How do you grip a surface that mixes oily side chains with charged ones? The target here, a YozE SAM-like domain-containing protein from Bacillota, offers aromatic and aliphatic residues spread over helices and loops, with acids and bases close by. A binder has to cover the former without stranding the latter away from water.

The target sequence is: MAKISFRNWIVKFESVDLPIGDLAKDIKTDSRFPKENDKEIIRRYLRNRRACKDAIETFENAWDYYLKSR

The starting design, an 88-residue helical minibinder, is: QKKLKKEKKKLVKNAKKAMKKIKKKKKVSADDLDELFALIMAFFEIIDEIEDEEELKELKKLETKVMIVFFAFSGGKSPEDVKDYLNN

Here is the predicted structure of the unmutated complex.
């Protein structure tokens, strides 16, 4: 089976009432979110969109767990 | 199917057991986080297979509790901070 992308994985947490849920909702509704499943491309995108420090930290932690899920 | 029902029953049992164990702790270990994460991944696998709406609703409630506890702990919270989710 094809491996799930980070984008499709992270949106599964949209209902969690913590920073991960806010990030997931933002990503779910962002039609310009990078199509590449690449940590540095996504990180750069978030910084270019001026995501706050908490959102970047949430992304970093989520990415590490995403890699464990693969 | 019989296999799916057995897997769901095991997942529910393991999730409740893990939450009950953590409820008695003052500190969360790395093993606790790994266990919670494995449970979340197991929920992802099973949720897609459930057709009964009431069963799915109940399973998603438990999944969400595990997710909240997991992400709270990964953010440095303690069992006391998430006590309401551990009790319900």
């Amino acid at each position: 089976m094809a491996k799930i992308s980070f984008r499709n994985w992270i949106v599964k947490f949209e209902s969690v009432d913590l920073p991960i849920g806010d990030l997931a909702k933002d990503i779910k509704t962002d039609s310009r979110f990078p199509k590449e499943n690449d940590k540095e491309i996504i990180r750069r995108y978030l910084r270019n969109r001026r995501a706050c420090k908490d959102a970047i930290e949430t992304f970093e932690n989520a990415w590490d767990y995403y890699l464990k899920s693969r | 199917q019989k296999k799916l029902k057995k897997e769901k029953k095991k997942l529910v049992k393991n999730a409740k057991k893990a939450m009950k164990k953590i409820k008695k702790k003052k500190k969360v270990s790395a093993d606790d986080l790994d266990e919670l994460f494995a449970l979340i991944m197991a929920f992802f696998e099973i949720i897609d297979e459930i057709e009964d709406e009431e069963e799915l609703k109940e399973l998603k409630k438990l999944e969400t509790k595990v997710m909240i506890v997991f992400f709270a702990f990964s953010g440095g919270k303690s069992p006391e901070d998430v006590k309401d989710y551990l009790n319900n």

Every structure and binding outcome below comes from a computer model, with nothing measured in the lab. Substitutions are always in the binder, and each variant is compared with the parent sequence, meaning the best design so far.

## Position 73

Phe73, on the binder's third helix, has no lasting contact with the target. Is Phe73Leu likely to harm binding? No, it is likely neutral. Leucine also stays out of the interface, and although binder Met41 loses touch with target Trp9, the parent sequence stays.

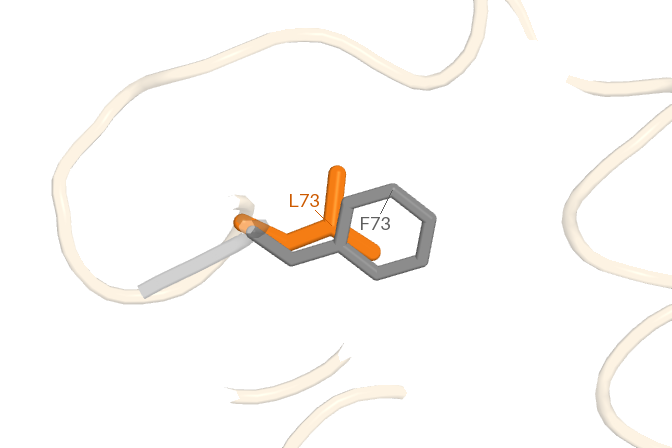
Phe73Leu, with the old side chain in gray and the new one in orange; target residues, blue in these close-ups, are too distant to appear. Here and below, any dashes link polar atoms that lie close in one sampled model; the text counts only contacts that most of the models share.

## Four phenylalanines

On the second helix, binder Phe37 rests against target Trp9, Tyr65, Lys68 and Ser69, and Phe44 against Lys12 and Phe13. On the third, Phe70 meets target Tyr65, and Phe71 meets Phe13 and Ile20. Would a variant with Phe37Ser, Phe44Met, Phe70Asn and Phe71Ile be preferred? No, the parent sequence is predicted to bind far better. The variant cannot be placed reliably on the target. Losing so much aromatic surface is the probable cause, though no single substitution can be blamed.

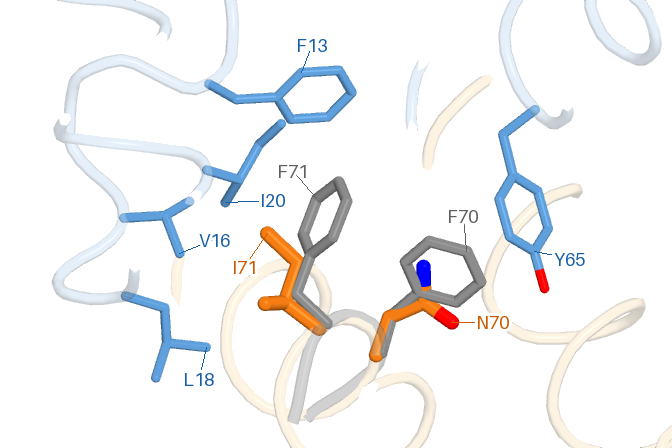
Phe71Ile and Phe70Asn, laid onto the parent's pose, with target Phe13, Val16, Leu18, Ile20 and Tyr65.

## Position 67

Binder Met67, on the third helix, lies against target Phe13 and Val16. Does predicted binding rise after Met67Lys? No, it falls. Lysine keeps those neighbours and hydrogen-bonds to the backbone of target Lys12, while binder Met41 loses Trp9. The new bond probably cannot repay the cost of putting a charge beside oily side chains.

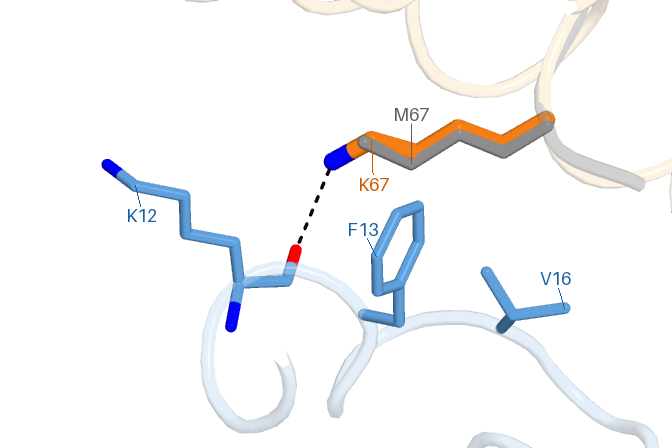
Met67Lys with target Lys12, Phe13 and Val16.

## Positions 41, 44, 45 and 64

Binder Met41 touches target Trp9 and Ser69, and Phe44 touches Lys12 and Phe13. Glu45 has no steady partner, and Thr64 only grazes target Ser15. Is the combination of Met41Glu, Phe44Trp, Glu45Asp and Thr64Val harmful or helpful? Helpful, the model suggests, and it becomes the parent sequence.

Glu41 and Asp45 both form salt bridges with Arg70, the target's last residue, and Glu41 adds packing and backbone hydrogen bonds there. Trp44 reaches target Trp9 as well as Lys12 and Phe13. Val64 still just grazes Ser15, and binder Ile40 eases away from Phe13. Pairing acids with the arginine is a plausible source of the gain, but the four substitutions arrive together.

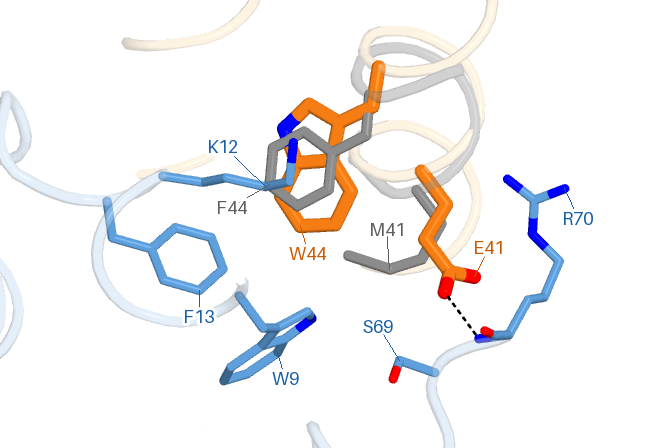
Phe44Trp and Met41Glu with target Trp9, Lys12, Phe13, Ser69 and Arg70.

## Position 40

Binder Ile40 now only brushes target Phe13. How does Ile40Val compare with the parent sequence? It is predicted to underperform. Valine brushes the same ring, so the contacts do not explain the drop. Its smaller size or weaker taste for helices may matter.

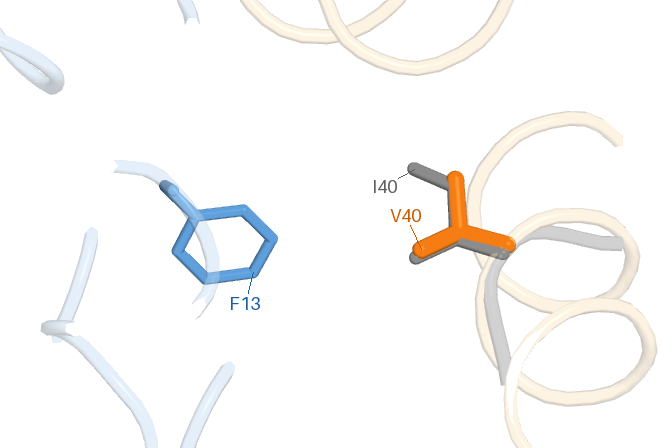
Ile40Val with target Phe13.

## Position 71

Binder Phe71 sits against target Phe13 and Ile20. How does Phe71Glu affect the computed favourability of binding? It goes down sharply. Glutamate touches target Leu18 and Ile20 but loses Phe13. An aromatic contact has given way to a carboxylate among hydrocarbons, where shedding water is probably expensive.

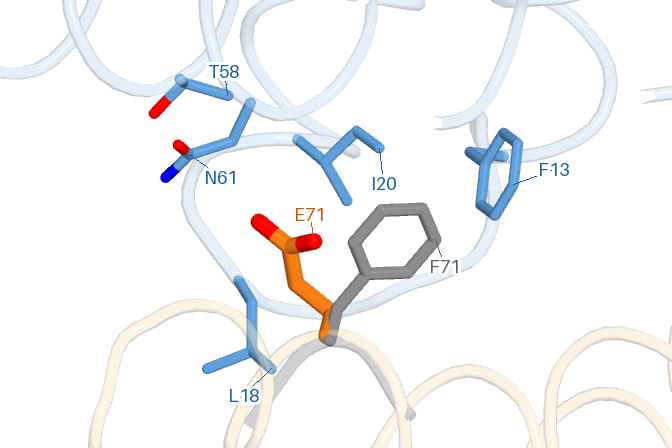
Phe71Glu with target Phe13, Leu18, Ile20, Thr58 and Asn61.

## Positions 33, 37, 45 and 67

Binder Leu33 skims target Tyr65, Phe37 covers the patch around Trp9 and Tyr65, Asp45 pairs with Arg70, and Met67 meets Phe13 and Val16. Are Leu33Tyr, Phe37Ile, Asp45Asn and Met67Val together likely to be harmful? Yes, likely very harmful. No dependable binding arrangement emerges. A ring, a charge and a long side chain all disappear, and any of these losses, or the added tyrosine, could contribute.

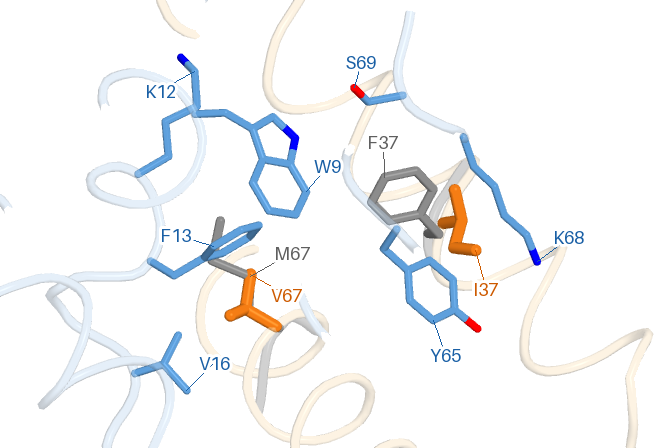
Phe37Ile and Met67Val, laid onto the parent's pose, with target Trp9, Lys12, Phe13, Val16, Tyr65, Lys68 and Ser69.

## Position 67 in the current parent

Binder Met67 still rests on target Phe13 and Val16. Would Met67Lys be preferred in this background? No, the parent sequence is expected to bind better. Lysine again keeps both contacts and bonds to the backbone of target Lys12. This time nothing is lost elsewhere, which strengthens the inference that lysine itself suits the spot poorly.

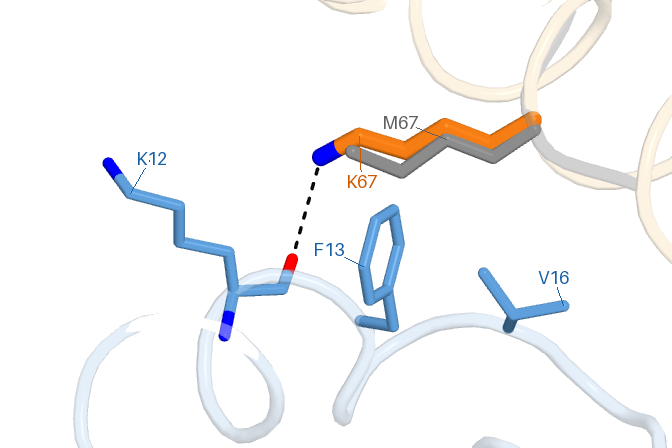
Met67Lys in the current parent, with target Lys12, Phe13 and Val16.

## Positions 37, 41, 45 and 67

Binder Glu41 and Asp45 hold target Arg70, while Phe37 and Met67 cover the aromatic patch. Does predicted binding rise after Phe37Leu, Glu41Gln, Asp45Pro and Met67Gln? No, it falls steeply, and the model finds no convincing complex. Both acids are gone, hydrophobic surface shrinks, and proline may disrupt the second helix. These effects cannot be separated.

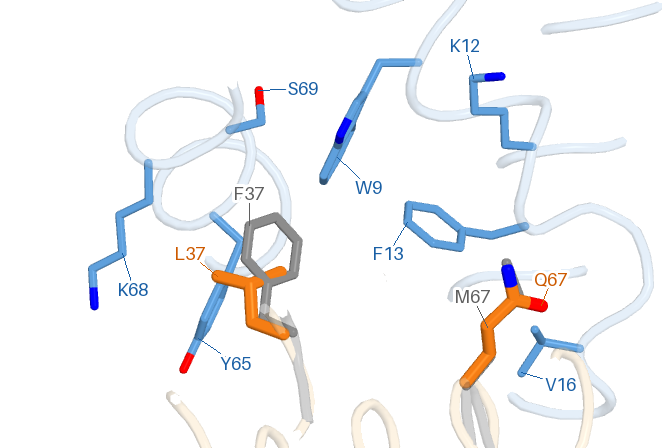
Phe37Leu and Met67Gln, laid onto the parent's pose, with target Trp9, Lys12, Phe13, Val16, Tyr65, Lys68 and Ser69.

## Position 68

Binder Ile68, on the third helix, lightly touches the target loop at Val16, Asp17 and Leu18. Is Ile68Thr harmful or helpful? Helpful, by prediction, and it is carried forward. Threonine nestles against target Val16 and Leu18, and binder Val64 now settles onto Ser15. The smaller side chain may let the helix lie closer to the loop.

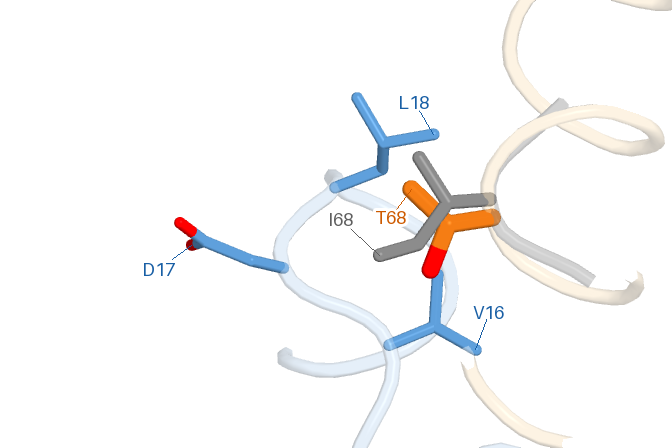
Ile68Thr with target Val16, Asp17 and Leu18.

## Position 72

One helical turn along, binder Ala72 just reaches target Leu18. How does Ala72Thr compare with the parent sequence? It is predicted to underperform by a wide margin. Threonine only skims target Val16 and Leu18, and the binder adopts a different pose. There may be too little room here for a branched side chain.

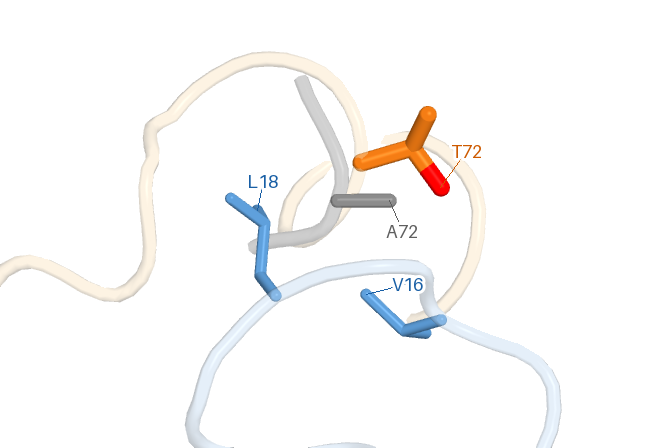
Ala72Thr, with the old binder laid onto the new pose, beside target Val16 and Leu18.

## Position 5

Binder Lys5, on the first helix, has no regular target partner. How does Lys5Glu affect the computed favourability of binding? It is essentially unaffected, and the parent sequence stays. Glutamate finds no partner either, which probably explains why reversing the charge matters so little.

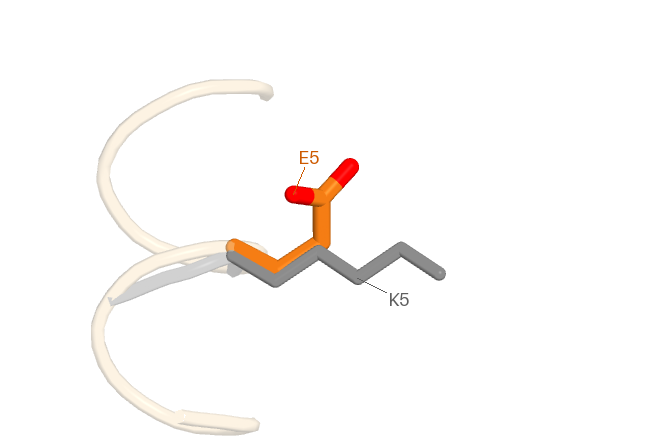
Lys5Glu, with no target residue near enough to draw.

## Position 75

Binder Gly75, at the far end of the third helix, makes no persistent target contact. Is Gly75Arg likely to harm binding? No, it is likely beneficial, and it joins the parent sequence. Arginine forms salt bridges with target Asp54 and Glu57, hydrogen-bonds to Thr58, and lies along Glu57 and Asn61. Binder Ser74 also comes to rest on target Tyr65. A long, positive side chain appears to recruit an acidic patch that glycine cannot reach.

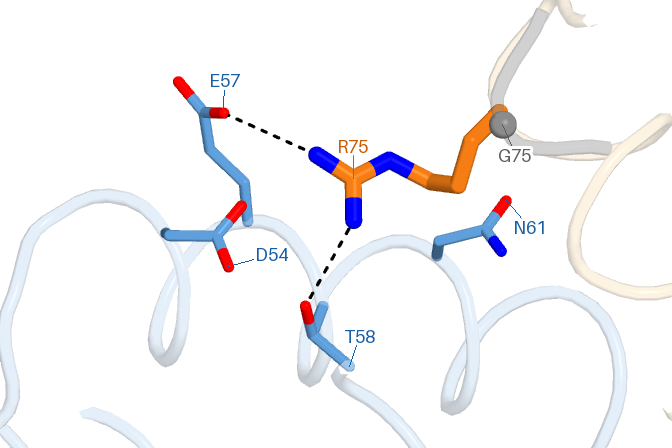
Gly75Arg with target Asp54, Glu57, Thr58 and Asn61.

## Position 44

Binder Trp44 spans target Trp9, Lys12 and Phe13. Would the Trp44Phe variant be preferred? No, neither is predicted to bind better, so tryptophan stays. Phenylalanine gives up Trp9 but keeps Lys12 and Phe13. Either ring seems sufficient, which hints that the earlier four-substitution gain owes little to tryptophan.

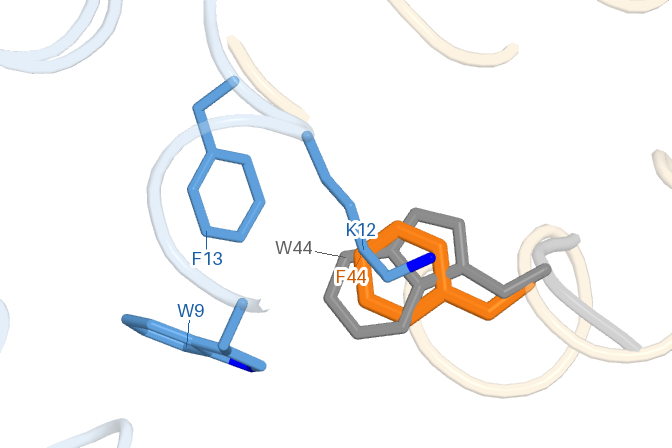
Trp44Phe with target Trp9, Lys12 and Phe13.

## Position 64

Binder Val64 rests against target Ser15. Does predicted binding rise after Val64Thr? No, it stays flat, and valine is kept. Threonine preserves the contact and adds a hydrogen bond to Ser15, while binder Arg75 no longer lies along target Glu57. The new bond may simply replace one with water.

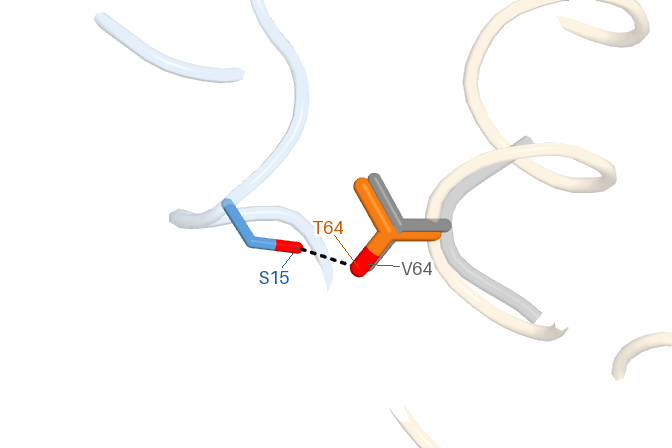
Val64Thr with target Ser15.

## Positions 40, 41, 45 and 70

Binder Ile40 brushes target Phe13, Glu41 and Asp45 engage target Arg70, and binder Phe70 leans on Tyr65. Is the combination of Ile40Phe, Glu41Asp, Asp45Phe and Phe70Leu harmful or helpful? Very harmful, according to the model, which cannot settle on a trustworthy pose. Shortening one acid and removing the other may release the arginine, but crowding at position 40 or the lost ring at 70 could also be responsible.

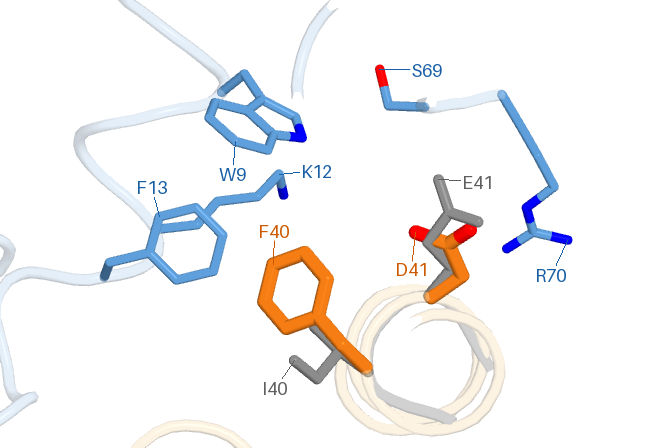
Glu41Asp and Ile40Phe, laid onto the parent's pose, with target Trp9, Lys12, Phe13, Ser69 and Arg70.

## What this target wants

The best design carries Met41Glu, Phe44Trp, Glu45Asp, Thr64Val, Ile68Thr and Gly75Arg. It is predicted to bind far better than the starting design, with a confidently modelled interface.

Its sequence is: QKKLKKEKKKLVKNAKKAMKKIKKKKKVSADDLDELFALIEAFWDIIDEIEDEEELKELKKLEVKVMTVFFAFSRGKSPEDVKDYLNN

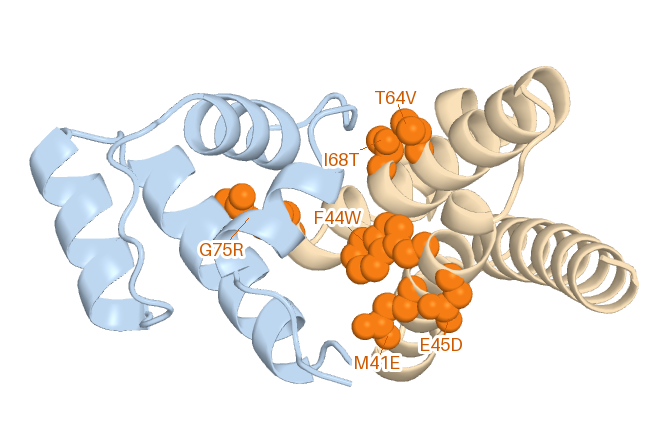
The final complex, with the target in pale blue, the binder in pale orange and side chains that differ from the start as orange spheres.

The predictions favor a hydrophobic centre flanked by complementary charges. In the centre, binder Phe37, Phe70, Phe71, Met67 and either phenylalanine or tryptophan at 44 cover target Trp9, Phe13, Val16, Ile20 and Tyr65. On one flank, acids at binder positions 41 and 45 meet target Arg70. On the other, binder Arg75 meets target Asp54 and Glu57, with Ser74 hydrogen-bonding to Asn61. Positions 37, 41, 45 and 70 change only in groups, so their individual importance is less certain.

Along the target's loop, the predictions favor compact side chains: threonine at binder position 68, alanine at 72, and valine or threonine at 64. They argue against lysine at 67, glutamate at 71, valine at 40, threonine at 72, and replacing several interface residues in ways that strip out rings or acids.